# Tuning a nanobody against a Psychrobacter phospholipid-binding protein

The target is a phospholipid-binding protein from Psychrobacter: MAKKVPEGQQCLNYNGKSPATPSMTVSNIPTGAESLVFVYNDVSNKRMQHGGHGIVEFALPEGATSAEVPRVFGHTYEVPVGIEMVAEYRNRKGEAGGAYKPPCSGGKNHLYTVDVQAWQGDSVLAETTVEMGRY

The starting nanobody, numbered sequentially along its chain, is: QVQLQESGGGLVQAGGSLRLSCAASGSPVSELDVDWDRQAPGKQRELVATITEFDTIMYADSVKGRFTISRDNAKNTVYLQMNSLKPEDTAVYYCNAVEEEEDGILDIYWGQGTQVTVSS

The two are predicted to dock like this:
């Protein structure tokens, strides 16, 4: 059974209800990691791959082996304490910008993912891609 | 809290086989999406294979037909059977897991890696 984006977590244009990134807990963070980077994608849309839906960074306390990462709300530049926008989402002319663009295909069954990366300086120490679901 | 332990790496001649194990503790492996990825020196990490909690399986094109991912719920372990190994398969192999809680929180667990070296 294919995972679907939860109802209400799609973009406001398609009746989203305060859409936001999923809450995440990241465990077994490699020694030396300084931050977690979250790269949000629509992999069914070439223009929105590789962070087209936004890129944010979560600062890690020294020595952290796990992190609870808060939700980032869509359609706004406001981000939670501890999170910084690395790249705003790609938008069309006239569209308001922000840190995270929720799924917005209009129900065309696009696959949305987040790449979750642990960074030390310019090195990625760990990475996985998590399916957020289809919309 | 889920812990993942990779094992089964080692040195093997080209054309040989290895079986990697990803033993999970803290949660049933049947409730996890598990992937294997690998990183060769100086290269970016790349996805190798995925098995979801619903037994949906995907492979990178570079390993299709040579590698097989499987899950043994009784041993709480995911395996990567690697056949017809090539020197370019040399890398540290990592298993990683994702668990979705009933309230929609996504829990991500990273393994520590096991070295695979394929000699020509």
């Amino acid at each position: 059974m294919a995972k679907k984006v939860p109802e209400g977590q799609q973009c406001l244009n398609y009746n989203g209800k305060s859409p936001a990134t999923p809450s995440m807990t990241v465990s077994n963070i490699p020694t030396g990691a300084e931050s977690l980077v979250f790269v949000y994608n629509d992999v069914s849309n070439k223009r929105m791959q590789h962070g087209g839906h936004g890129i944010v960074e979560f600062a890690l306390p020294e020595g952290a082996t796990s992190a609870e990462v808060p939700r980032v709300f869509g359609h706004t530049y406001e981000v939670p304490v501890g999170i910084e926008m690395v790249a705003e989402y790609r938008n069309r002319k006239g569209e308001a910008g922000g840190a995270y663009k929720p799924p917005c295909s209009g129900g065309k069954n696009h696959l949305y993912t987040v790449d979750v990366q642990a960074w030390q300086g310019d090195s990625v120490l760990a990475e996985t891609t998590v399916e957020m679901g289809r919309y | 809290q889920v812990q993942l332990q990779e094992s089964g790496g080692g040195l093997v001649q080209a054309g040989g086989s290895l079986r990697l194990s990803c033993a999970a503790s803290g949660s049933p492996v049947s409730e996890l999406d598990v992937d294997w990825d690998r990183q060769a020196p100086g290269k970016q990490r790349e996805l190798v294979a995925t098995i979801t909690e619903f037994d949906t399986i995907m492979y990178a094109d570079s390993v299709k037909g040579r590698f097989t991912i499987s899950r043994d719920n009784a041993k709480n372990t995911v395996y990567l059977q690697m056949n017809s190994l090539k020197p370019e398969d040399t890398a540290v192999y990592y298993c990683n897991a994702v668990e979705e809680e009933e309230d929609g929180i996504l829990d991500i667990y990273w393994g520590q890696g096991t070295q695979v070296t394929v000699s020509s």

Every structure and change in binding described here is a computed prediction, not a laboratory measurement.

## CDR3 and the target's Met24–Ser27 strand

The first candidate combines E100D, I105F and I108F in the binder's CDR3. Glu100 forms a salt bridge with the target's Lys3, and Ile105 rests against its Ser23 and Met24. Ile108 pairs its backbone with Thr25 and Ser27 while its side chain nestles among Val26, Val116 and Val130. Predicted binding is much weaker, and the complex cannot be modelled reliably. A phenylalanine may crowd those valines, though any of the three mutations could be responsible. The starting design remains the incumbent, the best so far.

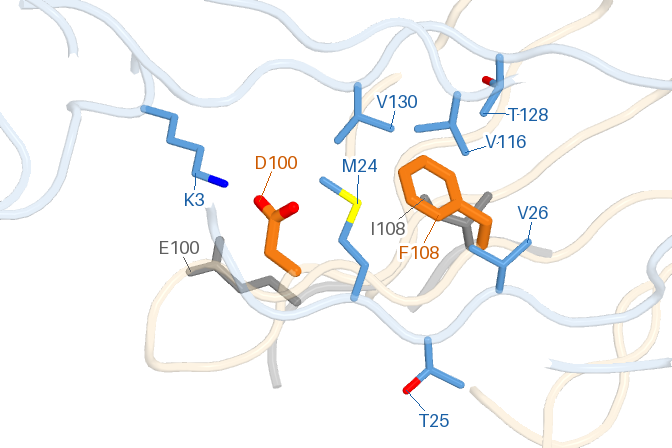
I108F and E100D on the incumbent's pose near Lys3, Val26, Val116 and Val130, with old side chains gray, new ones orange and target residues blue. The close-ups each come from a single predicted structure, whose polar contacts are dashed; some don't hold up in repeat predictions, and the text doesn't count them.

L106V shortens a leucine that touches the target's Pro22 and Met24 and makes backbone hydrogen bonds to Ser23 and Thr25. Predicted binding hardly moves, so the incumbent stays. Valine keeps Pro22 and both backbone bonds while trading Met24 for Val130, apparently an even exchange.

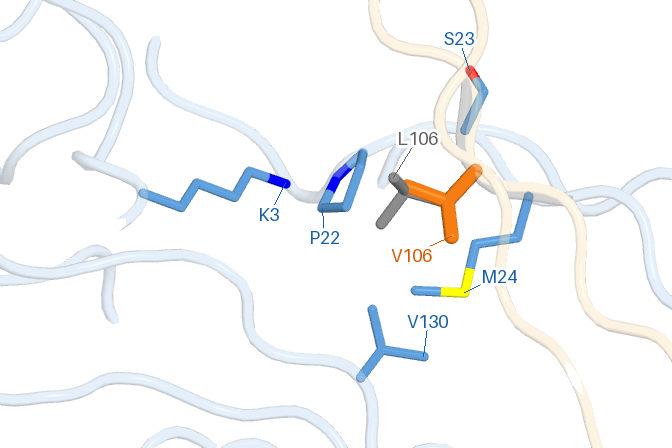
L106V beside the target's Pro22, Met24 and Val130.

The next candidate joins F54W, L106V and I108D. Phe54, in CDR2, only grazes the target's Met1, while Leu106 and Ile108 line the strand. The result is far weaker predicted binding, with no dependable pose, and the candidate is dropped. Since L106V is tolerated alone, suspicion falls on the other two, especially a charged aspartate pointing into greasy valines.

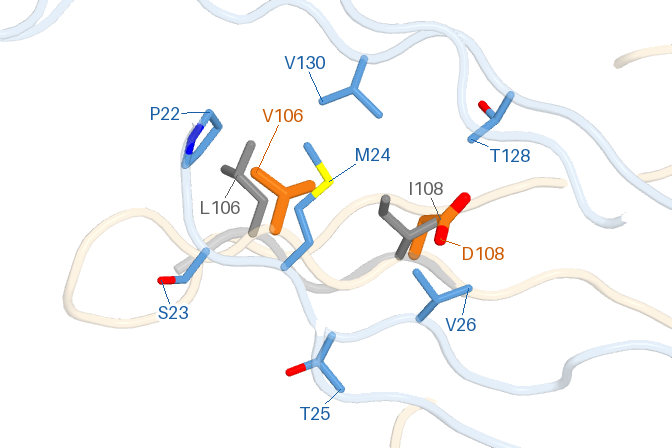
I108D and L106V on the incumbent's pose, near Met24, Val26 and Val130.

I105T puts a small polar residue where isoleucine meets the target's Ser23 and Met24. Predicted binding is stronger, and this becomes the incumbent. Threonine touches the same two residues, so contacts do not explain the gain. Perhaps it keeps isoleucine's strand-friendly branching while exposing less hydrophobic surface to water.

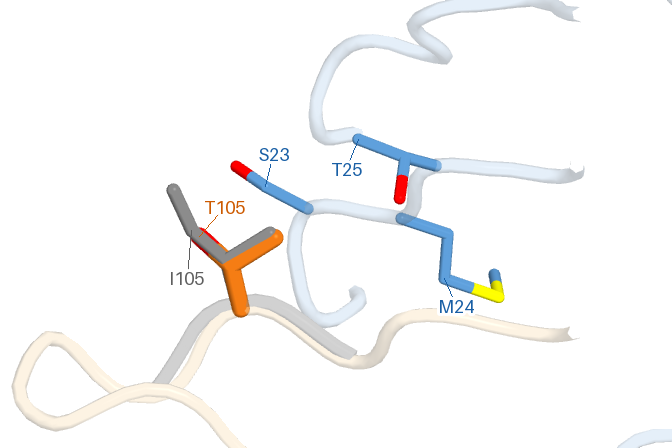
I105T next to the target's Ser23, Met24 and Thr25.

N96L, T105P and Y109I come together. Asn96 brushes the target's Glu127 and Thr128, Thr105 sits by Ser23 and Met24, and Tyr109 lies against Ser27. Binding is predicted to be much weaker, no trustworthy pose emerges, and the incumbent holds. Proline could distort the backbone where strand pairing begins, but its effect is not isolated.

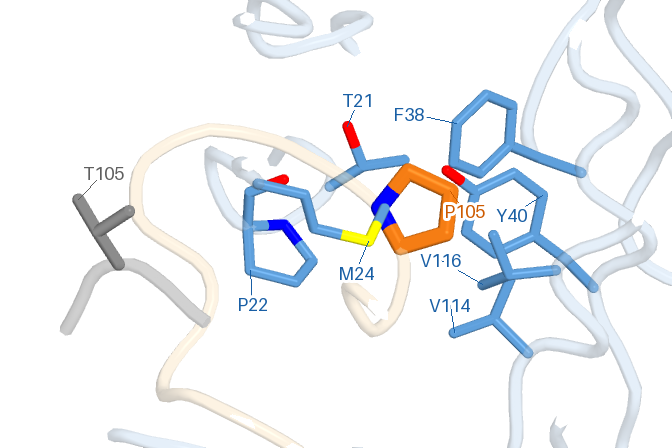
T105P on the incumbent's pose, with target residues including Pro22, Met24 and Tyr40.

D107L replaces an aspartate that hydrogen-bonds to the target's Thr25. There is no real change in predicted binding, and the mutation is not kept. Leucine leans on Thr25 instead, suggesting that nonpolar contact can stand in for this hydrogen bond.

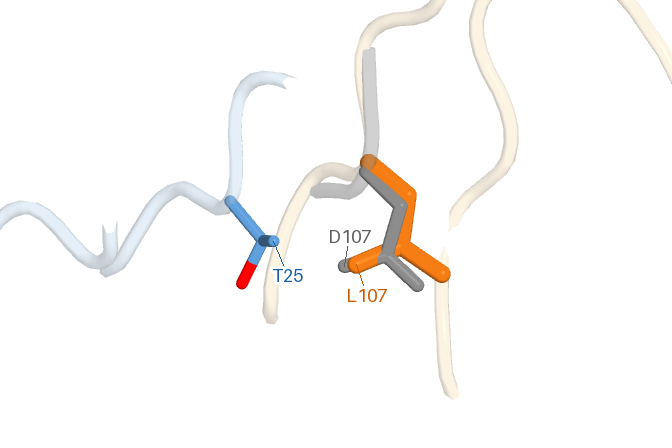
D107L beside the target's Thr25.

Y109D exchanges the aromatic ring covering the target's Ser27 for a short acid. Predicted binding becomes far weaker, so Tyr109 stays. Aspartate finds a hydrogen bond to Asn28, and the binder's Leu106 picks up contact with Met24. However, the ring's contact disappears, along with hydrogen bonds from the binder's Asp107 to Thr25 and Trp110 to Asn28. The tyrosine probably helps seat this whole stretch.

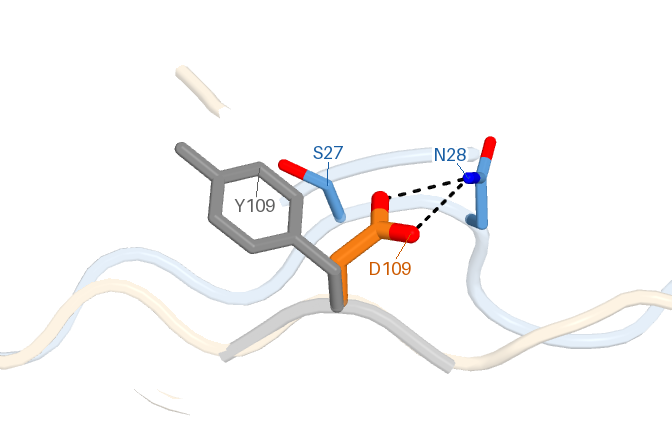
Y109D near the target's Ser27 and Asn28.

## The CDR3 loop beside Pro22 and Ser23

G104K adds a long, charged side chain to a glycine that just skims the target's Pro22 and Ser23. Predicted binding is weaker, and the incumbent stands. Lysine makes only faint contact with Ser23, and farther along, the binder's Trp110 loses a backbone hydrogen bond to Ser27.

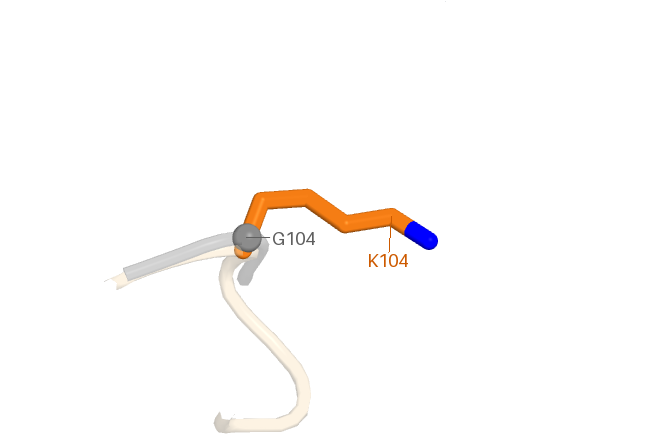
G104K, with no target residue close enough to be drawn.

G104L tries a hydrophobic side chain at the same lightly engaged glycine. This gives much weaker predicted binding and is also discarded. Leucine reaches the target's Pro6 and Gln9 and adds a backbone bond to Ser23, so the new contacts do not account for the loss. Both results suggest that the loop needs a shape that glycine adopts more easily than larger residues.

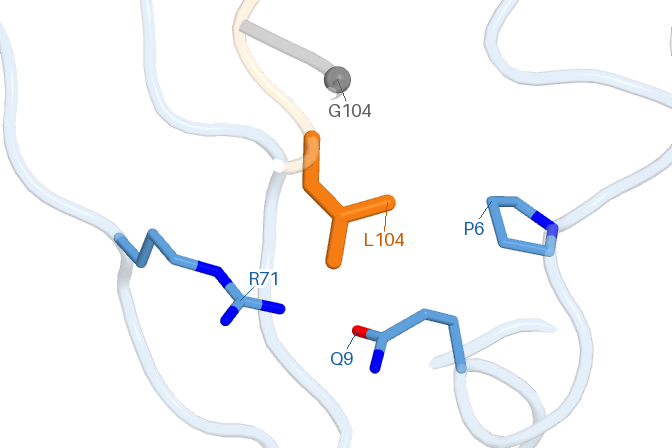
G104L among the target's Pro6, Gln9 and Arg71.

## Along the paired strand

T105N, D107T and I108Y alter the threonine by the target's Ser23 and Met24, the aspartate bonded to Thr25, and the isoleucine among the valines. Predicted binding is far weaker, the pose is uncertain, and nothing carries forward. Tyrosine may be too bulky for position 108, although the other mutations could contribute.

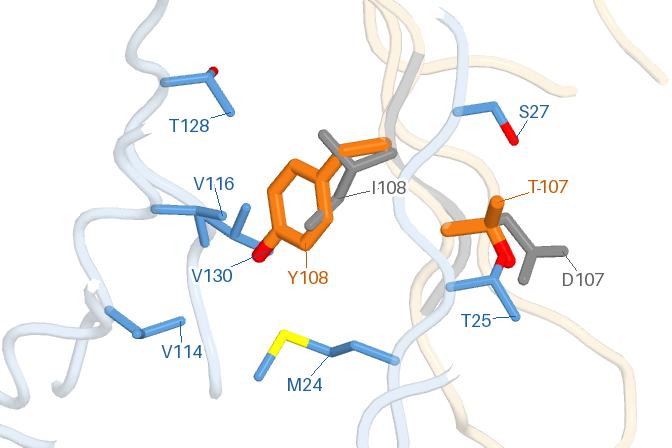
I108Y and D107T on the incumbent's pose, near Thr25, Val116 and Val130.

## CDR2, CDR3 and the target's two ends

T56S trims a CDR2 threonine that scarcely reaches the target's Met1. Predicted binding is essentially unchanged, as is the incumbent. Serine makes no lasting contact, so this position seems to contribute little.

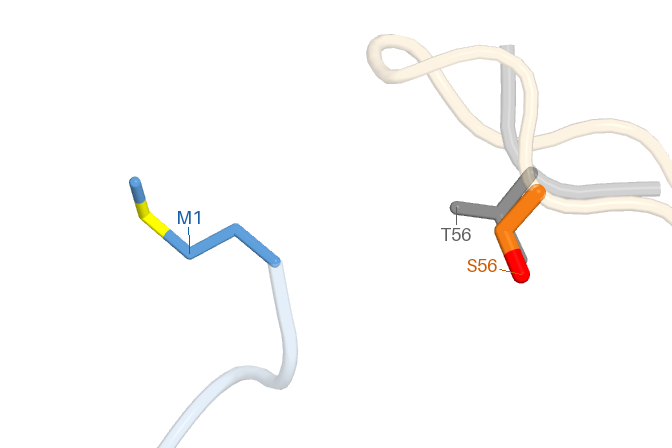
T56S near the target's Met1.

E100H replaces the glutamate that forms the salt bridge with the target's Lys3. The model predicts stronger binding, making this the new incumbent. Histidine lies against Lys3 and hydrogen-bonds to the backbone of Glu131. The binder's Glu53 takes over the salt bridge, Phe54 also meets Lys3, and contact with Met24 passes from Thr105 to Leu106. The gain may come from engaging Lys3 more fully while removing a negative charge near Glu131.

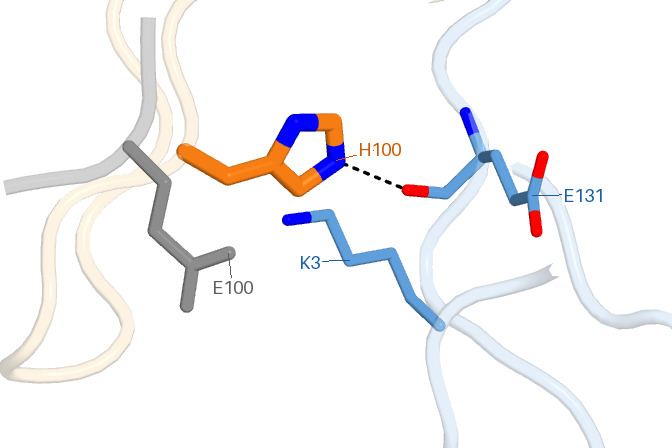
E100H with the target's Lys3 and Glu131.

H100K, L106I and I108P follow. His100 spans the target's Lys3 and Glu131, Leu106 touches Pro22, Met24 and Val130, and Ile108 contacts Met24, Val26 and Val130 while pairing with the strand. Predicted binding is much weaker, without a credible pose, so the incumbent is retained. Proline lacks the backbone NH used in strand pairing, and a lysine might repel Lys3, but this candidate cannot separate the causes.

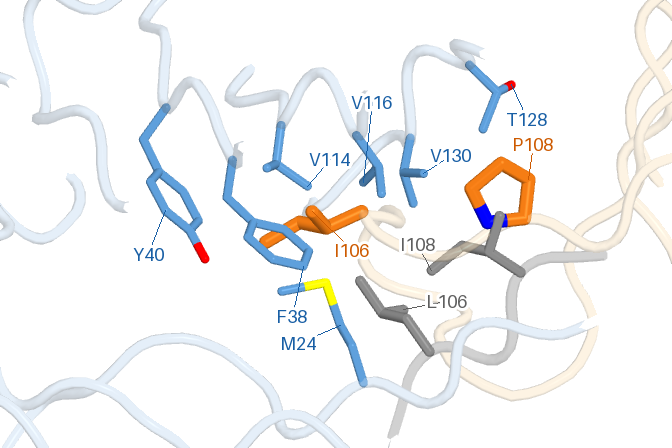
L106I and I108P on the incumbent's pose, near Met24, Val116 and Val130.

Another candidate brings together E53S, F54Y and L106V. Glu53 pairs with the target's Lys3, Phe54 touches Met1 and Lys3, and Leu106 lies against Pro22, Met24 and Val130. Predicted binding comes out stronger, and all three mutations enter the incumbent. Ser53 has no consistent contact, and Val106 keeps Pro22, Val130 and its backbone bonds. Tyr54 covers Met1, Ala2 and Glu131 and hydrogen-bonds to Glu131, while His100 loses its own bond there. The tyrosine is a plausible source of the gain, given that L106V was neutral earlier, but it is never tested alone.

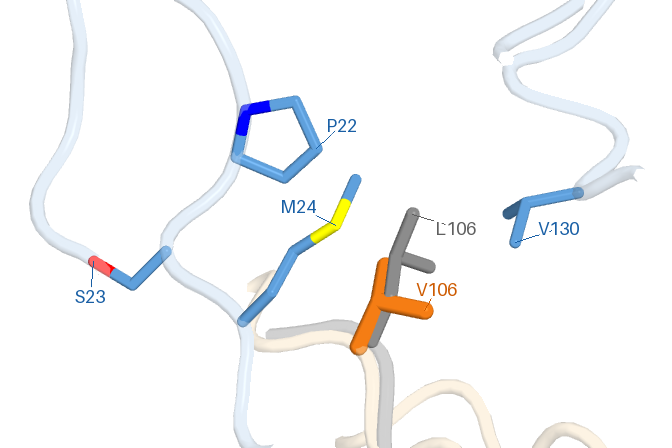
L106V beside the target's Pro22, Ser23, Met24 and Val130.

E99L changes a CDR3 glutamate with no persistent target contact. Predicted binding stays about level, and Glu99 is kept. Leucine finds no partner either, and the binder's Asp107 loses its hydrogen bond to Thr25 at no evident cost.

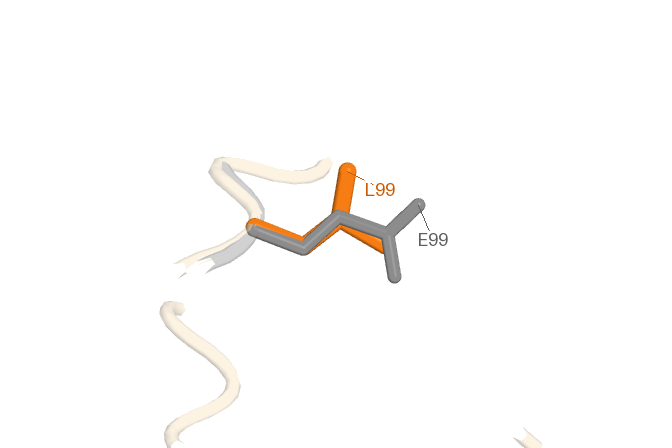
E99L, with no target residue near enough to be shown.

## The whole interface

The best design carries E53S, F54Y, E100H, I105T and L106V. Its modelled interface is confident, and its predicted binding is much stronger than the starting nanobody's.

Its sequence is: QVQLQESGGGLVQAGGSLRLSCAASGSPVSELDVDWDRQAPGKQRELVATITSYDTIMYADSVKGRFTISRDNAKNTVYLQMNSLKPEDTAVYYCNAVEHEEDGTVDIYWGQGTQVTVSS

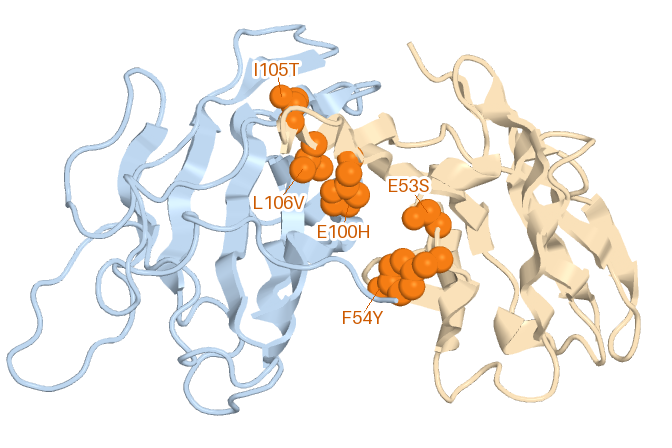
The final complex, with the target pale blue, the binder pale orange and side chains that differ from the start as orange spheres.

The predictions favor a binder that extends the target's sheet, with Val106 and Ile108 pairing their backbones to Ser23, Thr25 and Ser27. Hydrophobic side chains fill in alongside: Ile108 meets Val26, Val116 and Val130, Val98 meets Val130, and framework Trp110 occupies a broad patch including Val26, Ile29, Pro30 and Leu36. The binder's Asp35 and Arg45 add hydrogen bonds to Thr128 and the Leu125 backbone, though they, Val98 and Trp110 were never varied.

Around that core, the model prefers glycine at binder position 104, threonine at 105 and tyrosine at 109. Near the target's Lys3 and Glu131, it favors histidine over glutamate at 100, and serine at 53 with tyrosine at 54 as part of a joint change. Position 106 accepts leucine or valine, and 56, 99 and 107 tolerate the single mutations tried.

Avoid large side chains at 104 and an acid at 109. Aromatics, charge or proline at 108 also look risky, although each appeared only alongside other mutations.